The target was a bacterial indole-3-glycerol phosphate synthase: MSVLDDIVDGVRIDLAERESELGLADLRAALADVDAPRDPMPHFRAAGSSVIAEVKRRSPSKGDLAEIPDPTVLARQYADGGAAAISVLTEQRRFGGSLADLRAVRAAVGTPLLRKDFIVTSYQLVEARAAGADLALLIVAALDDDLLRRLYDEARELGLTVLVEVHDEPETERAIELGAELIGVNARNLKTLAVDHDTFGRLAPLVPDDRVLVAESGISGPADVQRFVDQGARAVLVGEALVKDGDARRAVEQMTGLETNEGSTA

The starting binder was a nanobody, numbered sequentially along its chain: EVQLVESGGGQVETGGSLRLSCQASGSTSDLEVQAWFRQRPGKEREFVATIDLFIGATTYGSSVKGRFTISRDNAKSTVYLQMNSLKPEDTAVYYCYADDDSYGSWGQGTQVTVSS

Co-folded model of the target and the binder:
Amino acid sequence: MSVLDDIVDGVRIDLAERESELGLADLRAALADVDAPRDPMPHFRAAGSSVIAEVKRRSPSKGDLAEIPDPTVLARQYADGGAAAISVLTEQRRFGGSLADLRAVRAAVGTPLLRKDFIVTSYQLVEARAAGADLALLIVAALDDDLLRRLYDEARELGLTVLVEVHDEPETERAIELGAELIGVNARNLKTLAVDHDTFGRLAPLVPDDRVLVAESGISGPADVQRFVDQGARAVLVGEALVKDGDARRAVEQMTGLETNEGSTA
Amino acid sequence: EVQLVESGGGQVETGGSLRLSCQASGSTSDLEVQAWFRQRPGKEREFVATIDLFIGATTYGSSVKGRFTISRDNAKSTVYLQMNSLKPEDTAVYYCYADDDSYGSWGQGTQVTVSS
């Protein structure tokens, strides 16, 4: 049993409760009142690095959170800094997130929103749309090939951009075969939970040039962004490093617009 | 920046026990993971145990599972490795690891020697 399996088990319990309160057919009907998703891909394909700026509530080193900050304050700072997308954690048990946070951020900013969660059912995709998300996350390690294909196709039918997350060579091949346009390489090892800064450089060469690569995890500041950009990243997904120095707007600005350096040395 | 200091290493006979400690200091409020790795003589550094600081979930390397236990004291920013039923092949330098999803920090290591 991996940490990922434990997380997904908890997600399924919480999901079953929401399904009992509002069925899929009613949730789909609610989409009639929801704006079409915003398309983030032109931003990711433009010259210079893009930032997917993450909002999360929980600080794990202090134990349970004593205070739940207003996610809209941080989201506005990210938007003002030029974030190409804002990632909103909605998983409750580990991250203390919620769909209410996603809805609040949607109301506060026009920036494309990623529902950052562990999606394993169609219901969760419709939930994301209904809450105003423009992107959804699919984690290859959590999904067999049949389910990955089905959820990917359903997300696209709903108009969502899909961030397809991979951790190793087999998962990368699965994302390529899927035809994923936006592929996230996560530096965190799923067995040890350690961050491995070599993962992106190892996996990026496997990916065709017509796909957009996102570096997830392993980013402390602009120097790391530059390194990933030099290896082929068009975007970075960043959380804690953006808030560490108390000026999230500036942190996003410093990580945006970085271009490949020819001739740079290690 | 996080600094890690291991302690508790030493010499012990086969079948014995040791408890390692790793105290984290500096910018510890954002830590997401703490772990133990080891490097046996002539071998690559290998995974021993990890603890997820969000929910306390733990994972172990196959060679130590059932004999070693990782735990954490959140108030002290300290992680422990309880090593029971020690074997000569557990002889290694044990390294503490911690990260905040951005970069990992490593301790200097502490020697554990298990004699026959």

All structures and effects on binding described here were computed, not measured.

The first candidate was p.Asp30Ser/p.Asp99Asn. The binder's Asp30, in CDR1, lay against the target's like-charged Glu240, while Asp99, in CDR3, formed a salt bridge with Arg188 and touched Val195. Introducing the pair gave a predicted improvement in binding. Ser30 kept its contact, Asn99 hydrogen-bonded to Arg188 and the Leu193 backbone, and the binder's Asp101 switched its salt bridge from Arg188 to Lys56. Relief of repulsion at Glu240 may have helped, though neither change was tested alone. This became the parent sequence.

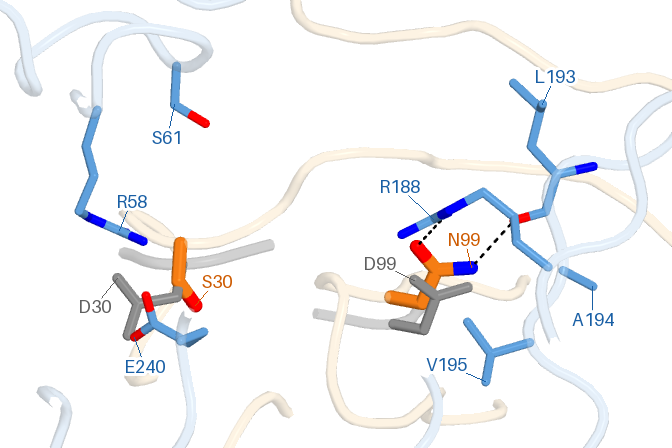
The p.Asp30Ser/p.Asp99Asn changes near the target's Arg188, Leu193 and Glu240, with old side chains gray, new ones orange and target residues blue. The close-ups each come from a single predicted structure, whose polar contacts are dashed; some don't hold up in repeat predictions, and the text doesn't count them.

Next came p.Tyr97Phe/p.Asp100Ser/p.Tyr103Asn, all in CDR3. Tyr97 rested on the target's Ala194 and hydrogen-bonded to the Val195 backbone, Asp100 bonded through its backbone to Arg188, and Tyr103 grazed His197 and Ser220. Predicted binding worsened sharply, and the candidate was discarded. Ser100 and Asn103 gained hydrogen bonds to Glu240 and Ser220, respectively, but Phe97 lost the bond to Val195 and the binder's Ser102 lost one to Ile219. The missing hydroxyl at position 97 was a plausible cause.

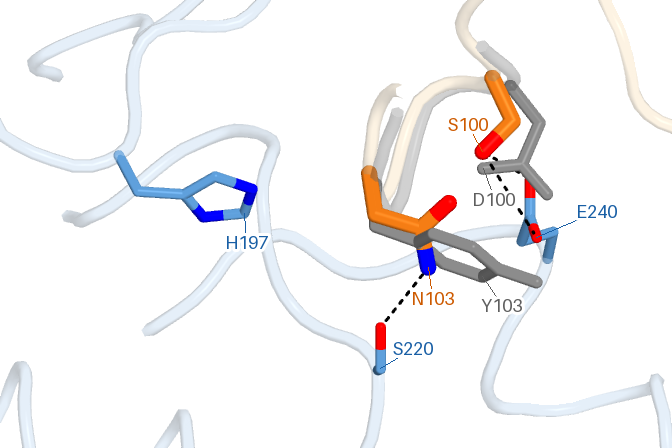
The p.Asp100Ser/p.Tyr103Asn changes with the target's His197, Ser220 and Glu240.

In p.Leu53Trp/p.Tyr97Phe, the same tyrosine was replaced along with a CDR2 leucine that brushed the target's Pro60. In the model, this appeared to compromise binding severely. No reliable complex emerged, and the parent sequence stood. Suspicion again fell on the lost hydroxyl, although the bulky tryptophan could also have interfered.

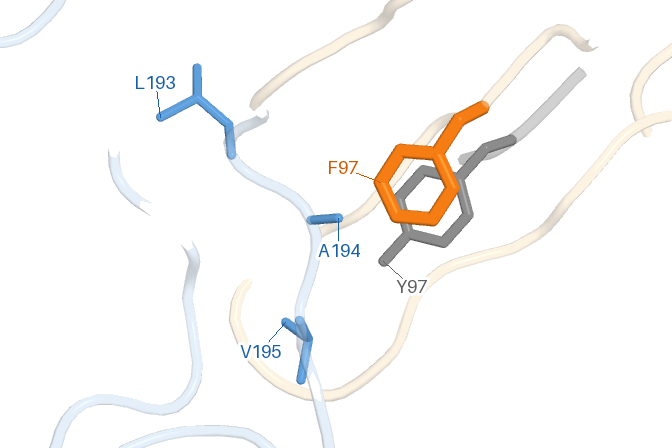
The p.Tyr97Phe change beside the target's Leu193, Ala194 and Val195.

The candidate p.Asp100Ser/p.Asp101Glu altered adjacent CDR3 aspartates. Asp100 made its backbone bond to the target's Arg188, while Asp101 paired with Lys56, bonded backbone to backbone with Gly218 and sat near Glu54. The variant was expected to bind about as well as the parent sequence, which was retained. Ser100 traded Arg188 for Glu240, and the longer Glu101 reached the backbone of Gly239 and Glu240. Bringing its charge close to Glu240 may have offset the added hydrogen bonds.

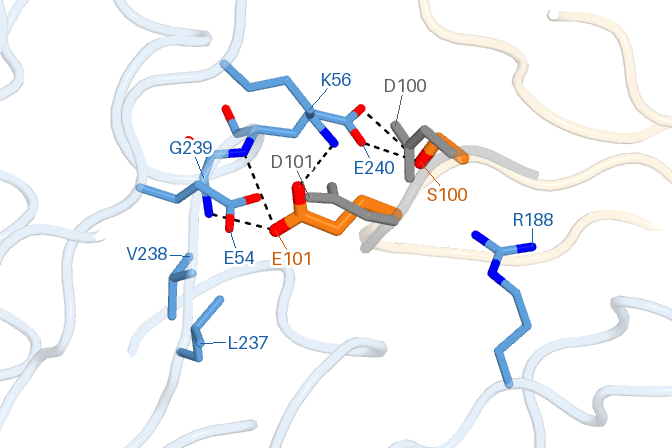
The p.Asp100Ser/p.Asp101Glu changes among the target's Lys56, Arg188, Gly239 and Glu240.

With p.Val33Asp/p.Leu53Phe, the residues replaced were a CDR1 valine lying against the target's Leu193 and the leucine at the edge of Pro60. Modelled binding deteriorated greatly, and the candidate was dropped with no dependable placement on the target. A carboxylate pressed against leucine would be costly to desolvate, but an aromatic ring at position 53 might also have been at fault.

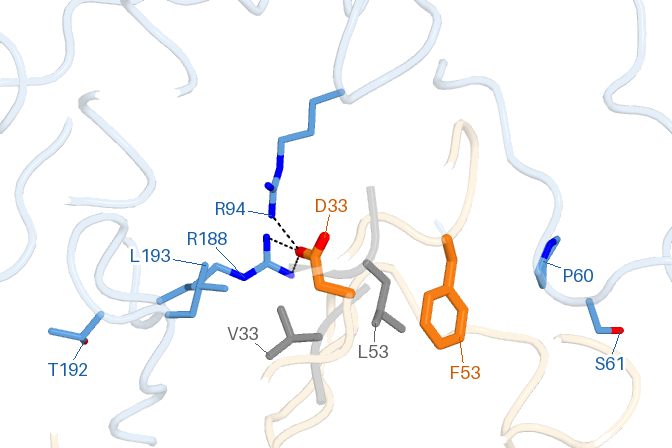
The p.Val33Asp/p.Leu53Phe changes near the target's Pro60 and Leu193.

The candidate p.Phe54Tyr/p.Thr59Val/p.Asn99Gly spanned CDR2 and CDR3. Phe54 nestled against the target's Pro60, Arg94 and Phe95, Thr59 lightly touched the N-terminus and Lys191, and Asn99 bonded to Arg188 and Leu193. The prediction suggested that the combination hurt binding, so it was not kept. Tyr54 added hydrogen bonds to Lys56 and the Arg58 backbone, and Val59 remained peripheral, but Gly99 made no lasting contact. Losing the asparagine's bonds and loosening the loop may have outweighed the gains.

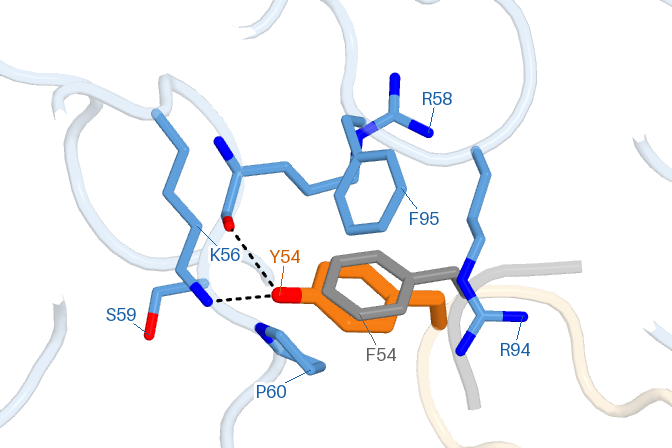
The p.Phe54Tyr change with the target's Lys56, Arg58, Pro60, Arg94 and Phe95.

Two binder serines were exchanged in p.Ser29Gly/p.Ser102Thr. Ser29, in CDR1, bonded through its backbone to the target's Arg58, and Ser102, in CDR3, touched Ser220 and hydrogen-bonded to the Ile219 backbone. The result was a computed decline in binding, leaving the parent sequence in place. Gly29 bonded to Ser59 instead, while Thr102 lost Ile219 and made a backbone bond to His197. The branched threonine perhaps fitted this loop less well, though glycine's flexibility could also have mattered.

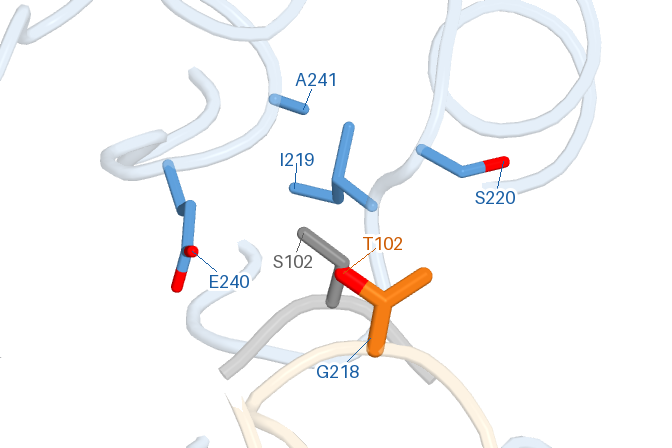
The p.Ser102Thr change beside the target's Gly218, Ile219 and Ser220.

The pair p.Ser29Asn/p.Ala35Val revisited the serine bonded to the target's Arg58 and enlarged a CDR1 alanine that had no regular target contact. Predicted binding worsened, and both changes were set aside. The Asn29 backbone bonded to Ser59 and Ser61, while Val35 just reached Thr192 and the framework's Phe37 lost its contact there. The added bulk may have disturbed packing around that threonine.

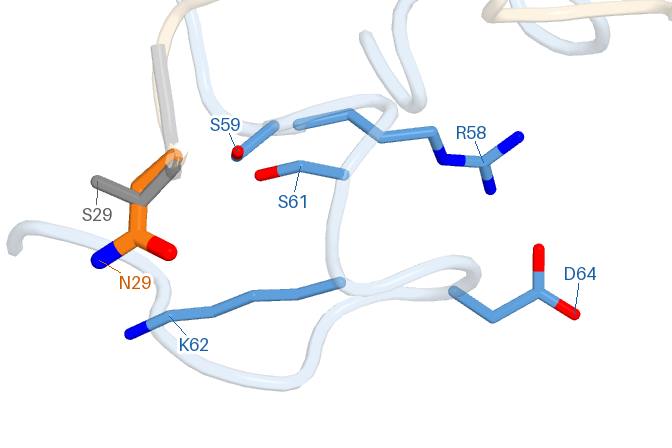
The p.Ser29Asn change near the target's Arg58, Ser59 and Ser61.

In p.Glu32Lys/p.Asp52Gly, two of the binder's acids were replaced. Glu32, in CDR1, formed salt bridges with the target's Lys56 and Arg188, and Asp52, in CDR2, paired with Arg94 and touched Val3. Computationally, this appeared to undermine binding badly, and the candidate was abandoned without a credible bound structure. Both changes removed partners for basic residues, and the lysine would probably have added repulsion.

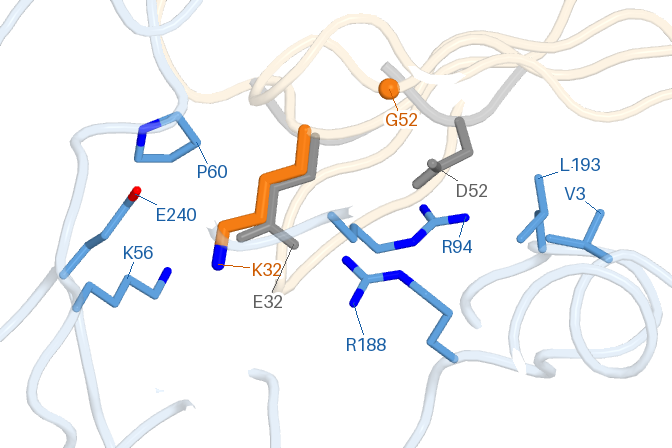
The p.Glu32Lys/p.Asp52Gly changes with the target's Lys56, Arg94 and Arg188.

The candidate p.Asp52Ser/p.Asp101Tyr replaced the binder aspartates that paired with the target's Arg94 and Lys56, respectively. It was expected to bind far less tightly than the parent sequence and was not adopted. Its position on the target was uncertain. Lost charge pairing was again a likely explanation, and tyrosine may have been too large for the space beside Gly218.

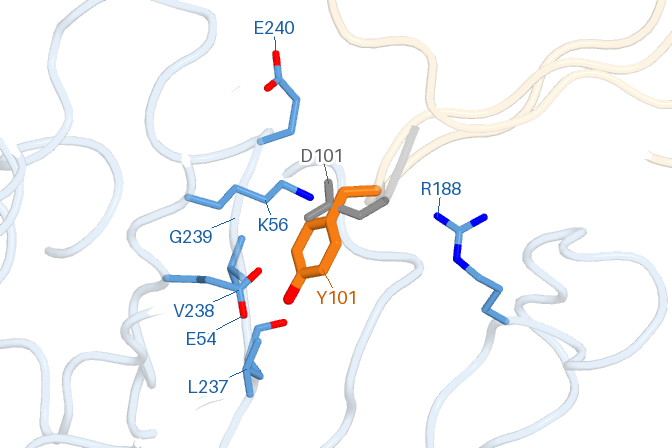
The p.Asp101Tyr change, laid onto the parent sequence's pose, near the target's Glu54, Lys56 and Gly239.

Tyrosines entered CDR2 and CDR3 in p.Thr50Tyr/p.Asn99Tyr. Thr50 hydrogen-bonded to the target's Thr192 backbone and lay against Thr192 and Leu193, while Asn99 bonded to Arg188 and Leu193. Modelled binding deteriorated steeply, and the parent sequence was kept. No trustworthy complex was obtained, but large rings in place of compact polar groups could well have crowded this target loop.

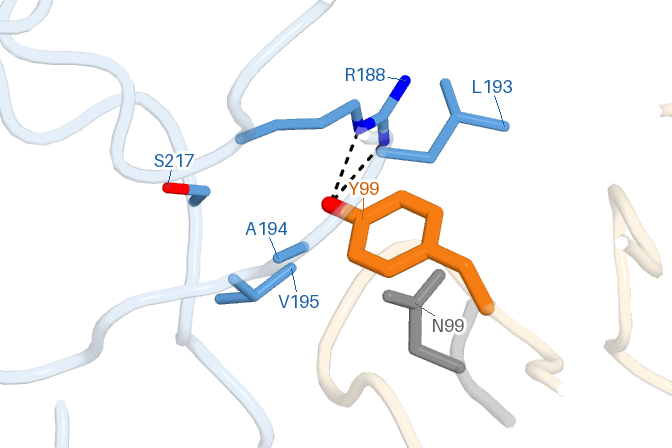
The p.Asn99Tyr change beside the target's Arg188, Leu193 and Val195.

The candidate p.Ser29Phe/p.Asp101Glu/p.Gly104Asp replaced the serine bonded to the target's Arg58, the aspartate paired with Lys56, and a CDR3 glycine without a persistent contact. The prediction suggested that these changes helped binding. The Phe29 backbone bonded to Ser59 and Ser61. Glu101 lost the Lys56 salt bridge but reached the backbone of Gly239 and Glu240, and Asp104 hydrogen-bonded to His197. That new histidine contact offered an attractive explanation, since Glu101 had earlier belonged to a neutral pair, but no change was isolated. All three entered the parent sequence.

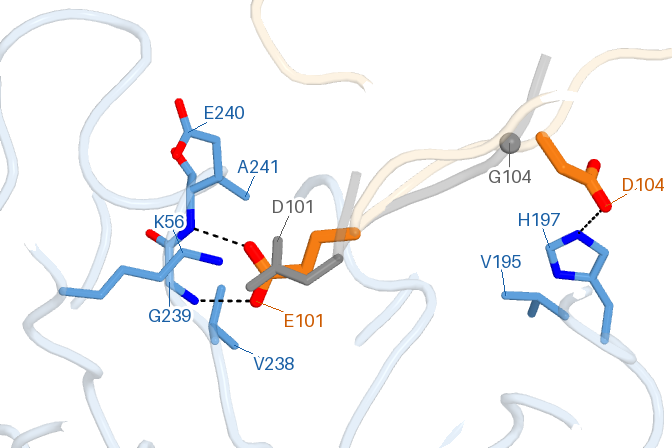
The p.Asp101Glu/p.Gly104Asp changes with the target's His197, Gly239 and Glu240.

Two CDR1 side chains grew slightly in p.Phe29Tyr/p.Val33Ile. Phe29 made its backbone bonds to the target's Ser59 and Ser61, and Val33 rested on Leu193. Introducing them gave a predicted decline in binding, and neither was kept. Tyr29 lay against Ser59 but lost the Ser61 bond, while Ile33 still touched Leu193 and the binder's Phe37 slipped off Thr192. As with Val35, extra bulk near this loop may have upset a close fit.

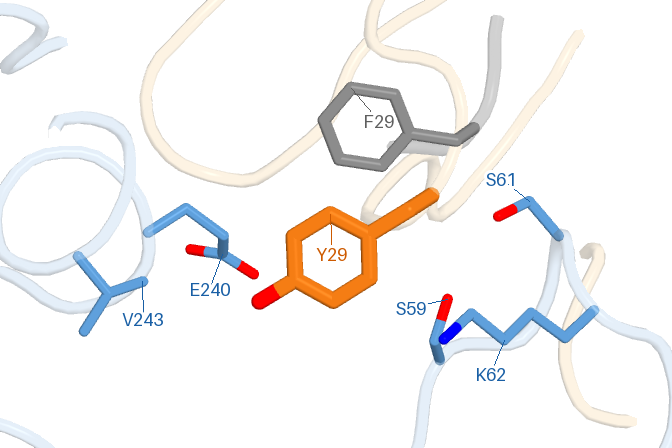
The p.Phe29Tyr change near the target's Ser59, Ser61 and Lys62.

The candidate p.Tyr97Phe/p.Asn99Gln altered the CDR3 residues that hydrogen-bonded to the target backbone at Val195 and Leu193, with Asn99 also engaging Arg188. Computed binding worsened drastically, and the candidate was rejected with no well-defined binding mode. Every candidate carrying Phe97 had now fared very poorly, which implicated the hydroxyl without isolating it. Glutamine may also have been too long to reproduce the asparagine's bonds.

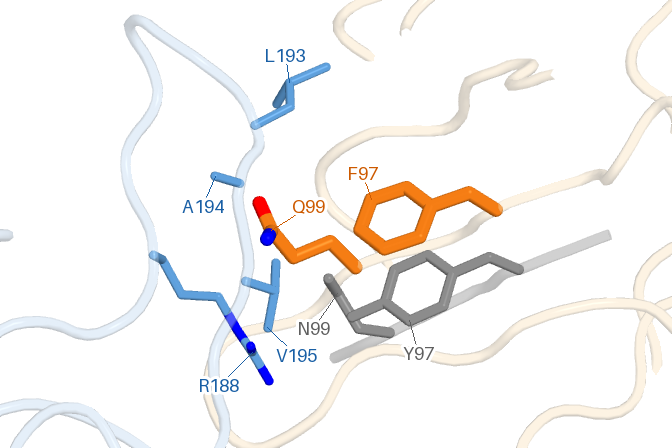
The p.Tyr97Phe/p.Asn99Gln changes beside the target's Arg188, Leu193, Ala194 and Val195.

In p.Gln34Met/p.Asp100Ser, the binder's Gln34, in CDR1, had no stable target contact, and Asp100 by now only skimmed the target's Arg188. In the model, the pair appeared to boost binding, and it was carried forward. Ser100 hydrogen-bonded to Glu240, and the binder's Glu101 settled more closely against that residue. Removing an acid near Glu240 made chemical sense, but Ser100 with Glu101 had been neutral earlier, so the surrounding sequence probably mattered. Met34 stayed off the target, and the contacts did not explain any contribution it made.

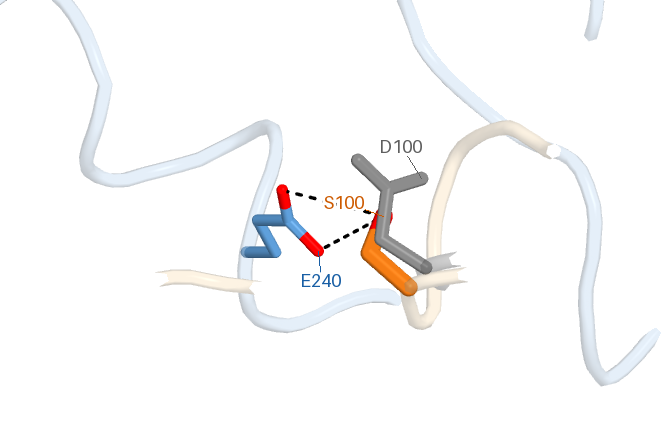
The p.Asp100Ser change with the target's Glu240.

This candidate, p.Ser29Phe/p.Asp30Ser/p.Gln34Met/p.Asp99Asn/p.Asp100Ser/p.Asp101Glu/p.Gly104Asp relative to the start, was the best overall and was predicted to bind far better than the starting nanobody: EVQLVESGGGQVETGGSLRLSCQASGSTFSLEVMAWFRQRPGKEREFVATIDLFIGATTYGSSVKGRFTISRDNAKSTVYLQMNSLKPEDTAVYYCYANSESYDSWGQGTQVTVSS

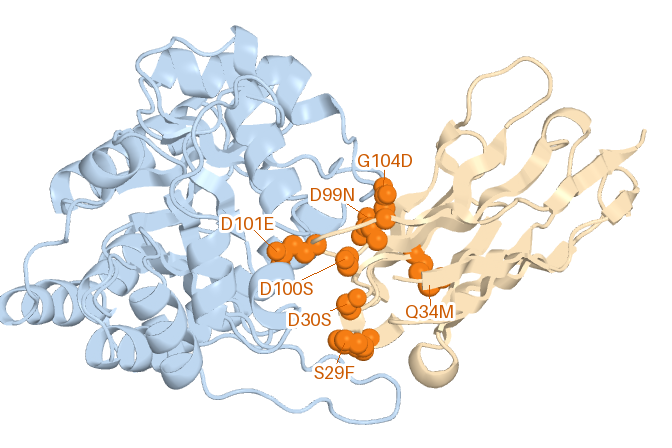
The final complex, with the target pale blue, the binder pale orange and side chains differing from the start as orange spheres.

Although changes were always tested in groups, the predictions favored a consistent pattern. The target's basic residues called for acidic partners: binder Glu32 for Lys56 and Arg188, Asp52 for Arg94, and Glu101, which paired with Lys56 again in the final model while bonding to the backbone at Gly218, Gly239 and Glu240. Beside the target's Glu240, small neutral serines suited binder positions 30 and 100. Binder Ser102 engaged Ile219 and Ser220, and Asp104 engaged His197.

The target loop from Thr192 to Val195 favored precise backbone hydrogen bonds from binder Thr50, Tyr97 and Asn99, with nonpolar packing from Val33, Phe37 and Phe47. Binder Phe54 supplied a ring against the target's Pro60 and Arg94. The predictions argued against removing the Tyr97 hydroxyl, giving up the acids at binder positions 32 and 52, placing a charge at 33, replacing Asn99, or adding bulk at 33, 35, 50 and 53.